Editing a nanobody against a bacterial toxin

Target, a bacterial toxin: MGSFILRQKAMDDLLSIGRYTRKEWGKTQQIRYLTQLDRAFHELADKPGLGRACDDIREGYFKYGVGKHVIFYRHTGKDQIEIIRILHGRMDIEQHL

Starting nanobody, numbered sequentially along the chain: QVQLVESGGGVVQPGRSLRLSCAASGSDYRLLIMGWYRQAPGKQRELVASISASDGSTNYADSVKGRFTISRDNSKNTMYLQMNSLKPEDTAVYYCYAIFRVRIVEGIPGNVQYWGQGTQVTVSS

Computed backbone of the complex, before any changes:
């Protein structure tokens, strides 16, 4: 069974998403959306191939869309992934492509 | 918020010793692992040593076995790396790292990796 580790910046991203979602749509939606992201982390840990390689950004990095965000991750040994960033889809496109 | 602060780096002659410290502060999170990585110029960051907070088990890179000892003060979130018989090849920036179990929001836990800013160790005559 796969596992994941959050990089500190990814944790910060997740907290920011949570704060924004709670402010805009309340606690129930915050929990729902963060749960959706958490499920995606577990699914990516179990099946790292679900994401699309984005070697043009960084060799070995993968991306996977969930809701309005893109999860960036890499595979580490022993059935583990590292969650690098969780960026809003529009911001990522403008900043890196 | 977790902060990791390294200390004890410096310039020493071959054959001498240094002791690195890493203090974790500002967190009620549960510590899982602490350890040290190092990175020499032009090289990849490599594991030096790690210690489990739960049972004290340790892991060492082959290049430092018998010379380096990692330990942790169980009464606080501080760990030490005793570096004996230092060689020029040990010259690097040494990074403390830790993995904590944190509560992201109610009902959603996560394991989060934190890094220090690094401390320089230089072994030269």
């Amino acid at each position: 069974m796969g596992s994941f580790i959050l990089r500190q910046k990814a944790m910060d991203d997740l907290l920011s998403i949570g704060r924004y979602t709670r402010k805009e749509w309340g606690k129930t939606q915050q929990i729902r959306y963060l749960t959706q992201l958490d499920r995606a982390f577990h699914e990516l840990a179990d099946k790292p191939g679900l994401g699309r390689a984005c070697d043009d950004i960084r060799e070995g990095y993968f991306k996977y869309g969930v809701g309005k965000h893109v999860i960036f991750y890499r595979h580490t040994g022993k059935d583990q992934i590292e969650i690098i960033r969780i960026l809003h889809g529009r911001m990522d496109i403008e900043q890196h492509l | 918020q977790v902060q990791l602060v390294e200390s004890g780096g410096g310039v020493v002659q071959p054959g001498r010793s240094l002791r690195l410290s890493c203090a974790a502060s500002g967190s009620d999170y549960r510590l899982l692992i602490m350890g040290w990585y190092r990175q020499a110029p032009g090289k990849q960051r490599e594991l030096v040593a790690s210690i489990s907070a739960s049972d004290g088990s340790t892991n060492y890179a082959d290049s430092v076995k018998g010379r380096f000892t990692i330990s942790r003060d169980n009464s606080k979130n501080t760990m030490y790396l005793q570096m004996n018989s230092l060689k020029p090849e040990d010259t690097a920036v040494y990074y403390c790292y830790a993995i904590f179990r944190v509560r992201i929001v109610e009902g959603i836990p996560g394991n989060v990796q934190y890094w220090g800013q690094g401390t320089q160790v230089t072994v030269s005559s």

All structures and binding outcomes here came from computer prediction, not measurement.

With P109H, the binder was predicted to rank far above the starting design, and this became the working design. The original proline, in the binder's CDR3 loop, only grazed target Asp38, and histidine did the same. Removing proline may have freed the backbone, but the contacts did not explain the gain.

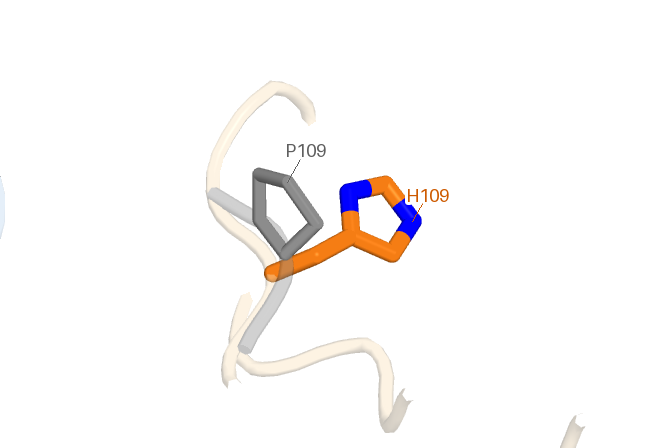
P109H, with no target residue near enough to draw; close-ups show old side chains in gray, new ones in orange and target residues in blue. Dashes in these pictures mark polar contacts in a single prediction; the text counts only contacts that most of the models share.

The Y114N variant was predicted to bind less strongly than the working design and was dropped. Binder Tyr114 had rested against target Gln8, which the smaller asparagine hardly reached. Binder Val112 picked up Gln8, but binder Gln113 lost its hydrogen bond to target Glu82. The ring's broad surface was probably useful.

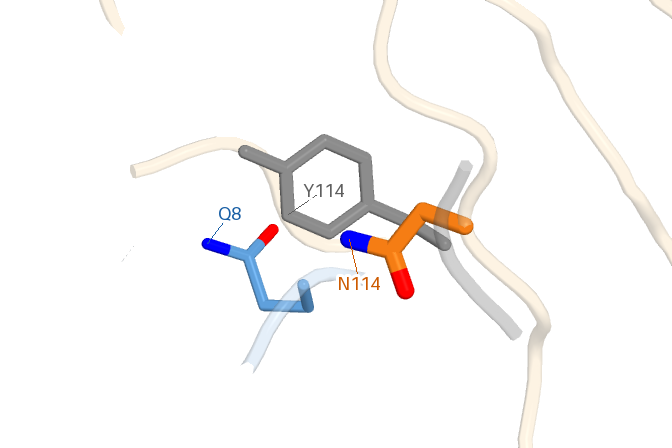
Y114N beside target Gln8.

Next came I104W, and the predicted outcome was a decline, so isoleucine stayed. It lay against Met11 and Leu14 on a target helix, and tryptophan additionally reached target Phe4, Leu6, Asp38 and Phe41. However, binder Ile108 lost target Leu34, and the Gln113 hydrogen bond to target Glu82 disappeared. The large ring may have gained its reach by disturbing the loop.

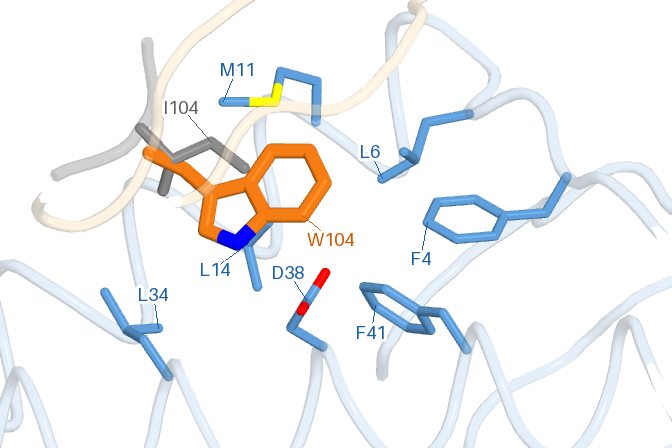
I104W among target Phe4, Leu6, Met11, Leu14, Leu34, Asp38 and Phe41.

Relative to the working design, V105L+Q113I gave a roughly equivalent binder in the model and was not kept. Leucine extended the valine's contact with target Leu34 to Gln30 and Ile31. Isoleucine at 113 gave up the hydrogen bond to target Glu82 but still touched Ile5 and bonded to the Leu6 backbone. Either the effects cancelled or neither mattered much.

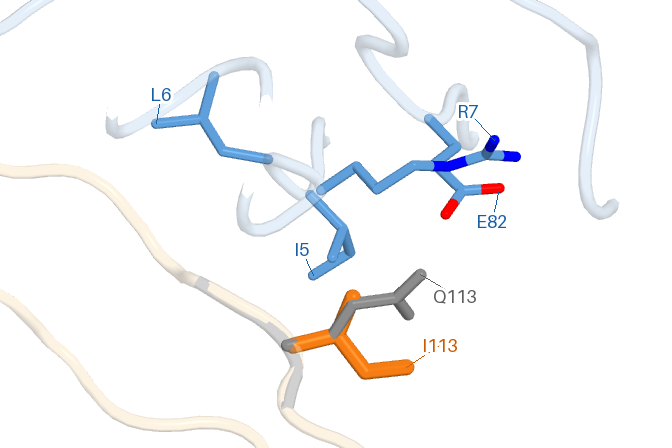
Q113I near target Ile5, Leu6, Arg7 and Glu82.

Prediction placed G110Y+Q113I above the working design, and both edits were carried forward. Binder Gly110 had only brushed target Leu6. Tyrosine nestled against target Phe4, Leu6, Leu14, Asp38 and Phe41, between strand and helices, and hydrogen-bonded to Asp38. Binder Ile113 lost the bond to target Glu82 but added a backbone bond to Gln8. Filling a largely hydrophobic pocket seemed a plausible explanation, although neither edit was tested alone.

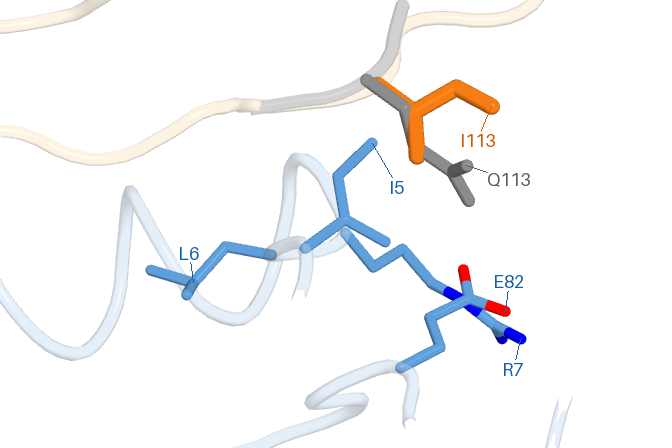
Q113I alongside target Ile5, Leu6, Arg7 and Glu82.

With V102I+I113F, the binder was predicted to rank below the working design, and the pair was discarded. Binder residue 102 still touched target Met11, while phenylalanine at 113 kept the contact with target Ile5 and the backbone bonds to Leu6 and Gln8. Both side chains grew without finding new partners, but the contacts did not reveal the cause of the decline.

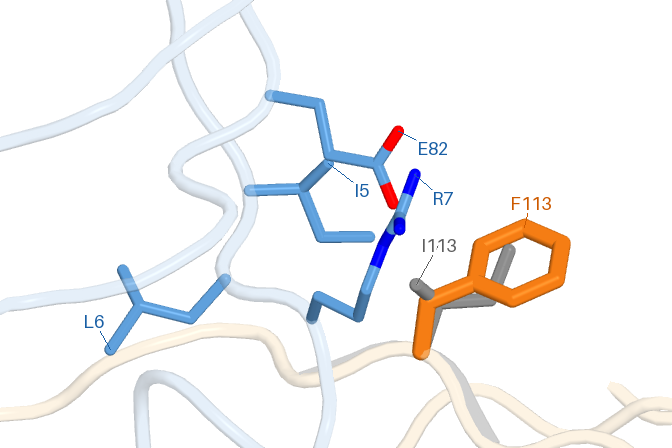
I113F near target Ile5, Leu6, Arg7 and Glu82.

The N111K variant was expected to bind about as strongly as the working design, so asparagine stayed. Both residues lay against target Ile5 and hydrogen-bonded to Leu6 backbone to backbone. That bond needs no particular side chain, which may explain why lysine was tolerated.

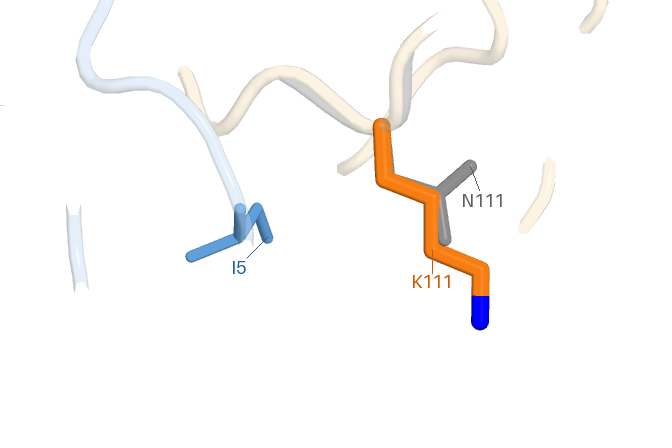
N111K beside target Ile5.

For N111R+I113T, the computed outcome was a decline, and neither edit was kept. Both binder positions had touched target Ile5 and bonded to the backbone of its strand. Arginine now had no stable contact, and threonine only skimmed target Gln8. Binder Ile99 and Val112 also lost their strand contacts. The loop appeared to have peeled off this edge, though either edit could have been responsible.

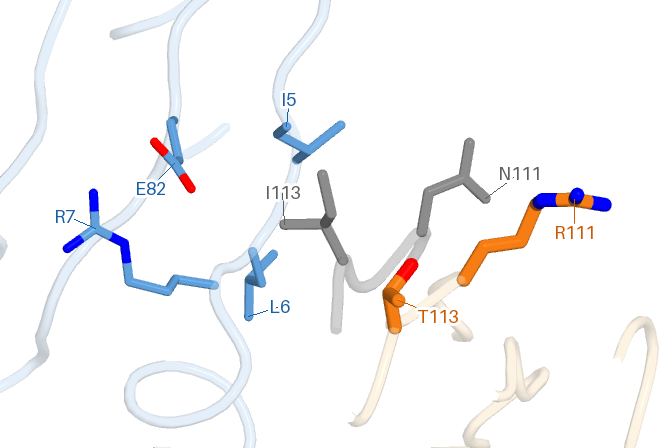
N111R and I113T with target Ile5, Leu6, Arg7 and Glu82.

I104Y made a binder predicted to be about equivalent to the working design, and it was set aside. Tyrosine kept the isoleucine's contacts with target Met11, Leu14 and Leu15, added Leu34, and hydrogen-bonded to the Leu14 backbone. Binder Asn111, meanwhile, lost its packing against target Ile5. The site evidently had room for a ring, without rewarding it.

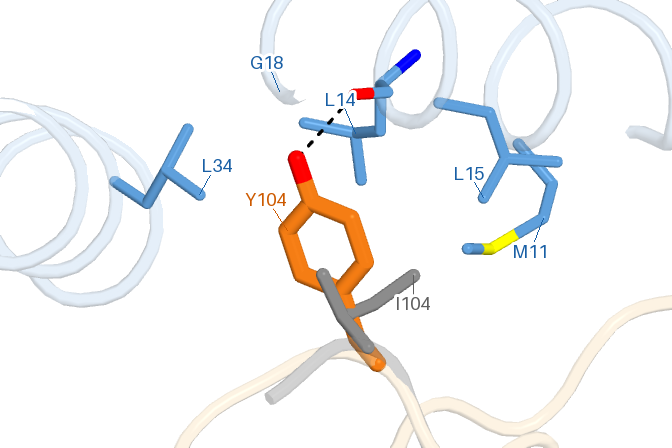
I104Y among target Met11, Leu14, Leu15, Gly18 and Leu34.

The model placed Y110M+I113V about level with the working design, which stayed unchanged. Methionine touched the same target residues as tyrosine, without the hydrogen bond to Asp38. Valine kept target Ile5 and the Leu6 backbone bond but lost the one to Gln8. This suggested that filling the pocket mattered more than the tyrosine hydroxyl.

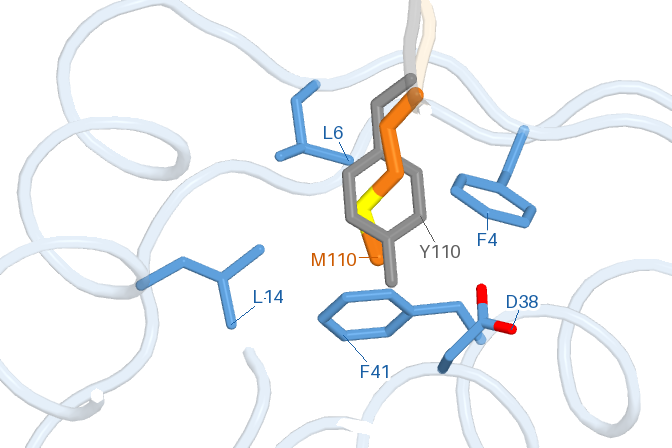
Y110M among target Phe4, Leu6, Leu14, Asp38 and Phe41.

With I108M, the binder ranked alongside the working design in the prediction, so isoleucine remained. It sat against Leu34 and Asp38 on a target helix, and the longer, more flexible methionine also reached Thr35. Either hydrophobic side chain seemed adequate for this surface.

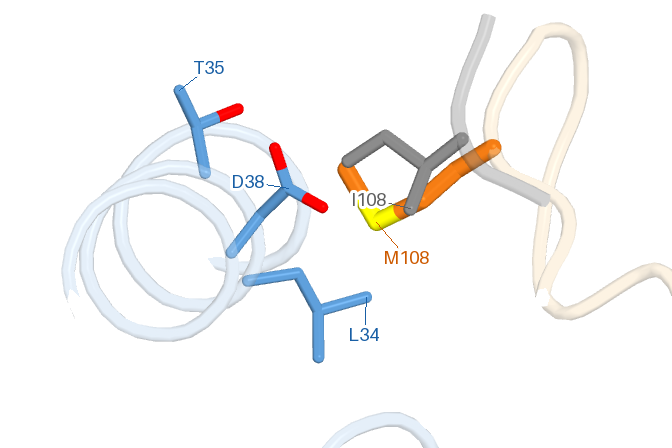
I108M against target Leu34, Thr35 and Asp38.

The I104L+I113R variant was predicted to bind about as strongly as the working design and was not adopted. Leucine added target Leu34 to the existing Met11, Leu14 and Leu15 contacts. Arginine preserved the strand contacts and formed a salt bridge with target Glu82, but also sat near the like-charged target Arg74. Repulsion may have offset the attraction.

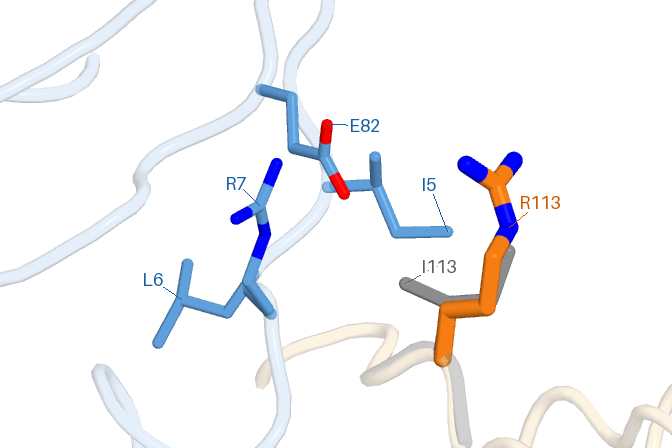
I113R near target Ile5, Leu6, Arg7 and Glu82.

The edit Y114L brought a predicted decline, so tyrosine stayed. Leucine still packed against target Gln8, and binder Val112 gained that contact too, so no lost contact explained the result. Together with Y114N, it suggested that a flat aromatic ring suited this spot better than a smaller side chain, polar or hydrophobic.

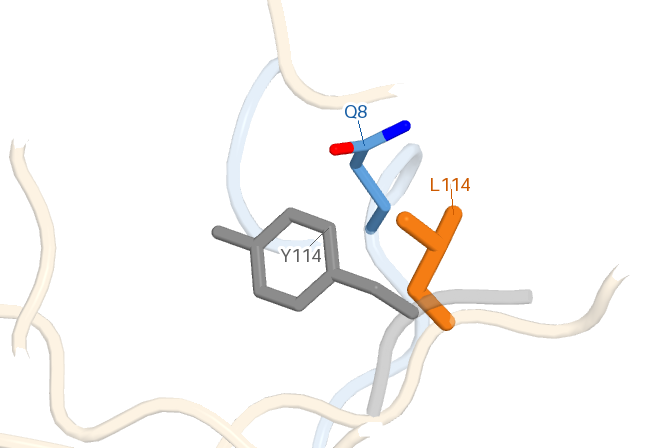
Y114L beside target Gln8.

Relative to the working design, I99F made a far poorer binder in the prediction and was rejected. Binder Ile99 had touched target Ile5, whereas phenylalanine held no lasting target contact. Binder Asn111 lost both target Ile5 and its backbone bond to Leu6, and binder Tyr110 lost its packing on target Asp38. A bulky ring near the base of CDR3 probably upset the loop's fit along the strand.

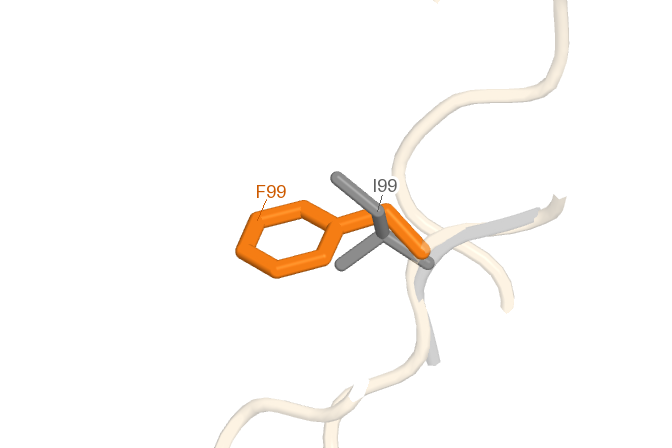
I99F, with the old binder overlaid on the new pose and no target residue near enough to draw.

Prediction put I104L alone above the working design, and it was kept. Leucine retained target Met11, Leu14 and Leu15 and reached Leu34, while binder Val105 gained target Ile31. Leucine branches farther from the backbone than isoleucine, which may have helped it span the two helices. The result also implied that I113R had cancelled this benefit in the earlier pair.

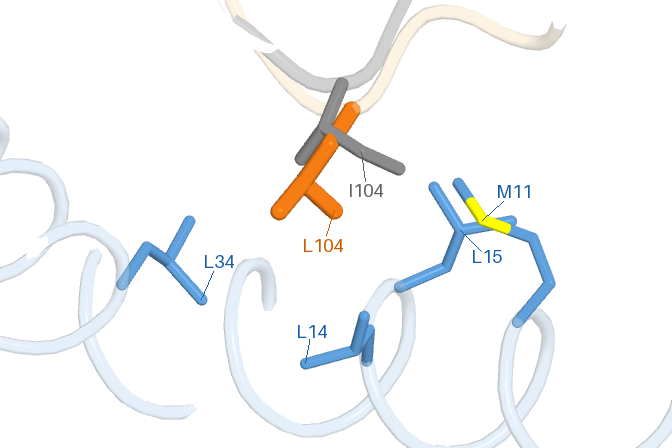
I104L among target Met11, Leu14, Leu15 and Leu34.

With V102W, the binder was computed to rank below the working design, so valine stayed. Tryptophan kept the contact with target Met11 and added Leu15, but binder Leu104 lost that same Leu15, and binder Val105 lost target Leu34. The ring seemed to compete with its own neighbors for the helical surface.

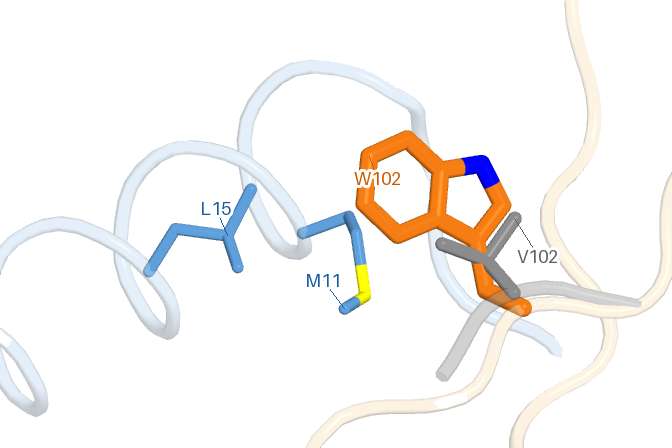
V102W beside target Met11 and Leu15.

The best design overall combined P109H, I104L, G110Y and Q113I. It was predicted to bind far better than the start, with a confidently modelled interface.

Final sequence: QVQLVESGGGVVQPGRSLRLSCAASGSDYRLLIMGWYRQAPGKQRELVASISASDGSTNYADSVKGRFTISRDNSKNTMYLQMNSLKPEDTAVYYCYAIFRVRLVEGIHYNVIYWGQGTQVTVSS

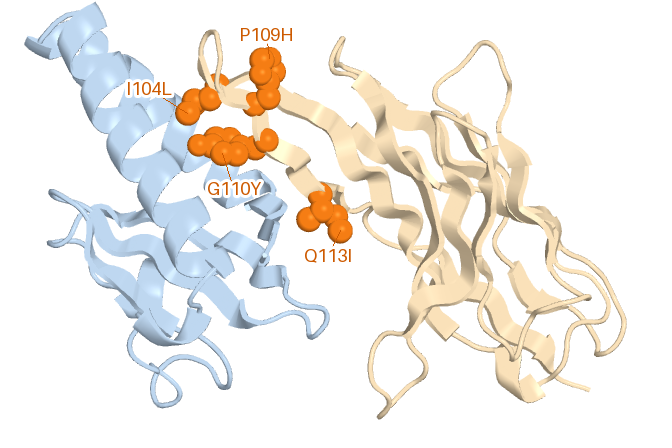
The final complex, with the target in pale blue, the binder in pale orange and the changed side chains as orange spheres.

The predictions favored a CDR3 that paired with the target's strand while covering the adjacent hydrophobic helical surface. Binder Asn111 and Ile113 supplied backbone bonds to target Leu6 and Gln8, with Ile99 against target Ile5 and Val112 against Leu6 and Met11. Position 110 appeared to want a sizeable hydrophobic side chain, such as tyrosine or methionine, in the pocket around target Phe4, Leu14 and Phe41. On the helices, the model favored aliphatic residues: leucine at 104, valine at 102 and 105, and isoleucine or methionine at 108. It also preferred tyrosine at 114 and, for unclear reasons, histidine over proline at 109. The predictions argued against phenylalanine at 99, tryptophan at 102 or 104, smaller residues at 114, probably arginine at 113, and changes that loosened the strand pairing.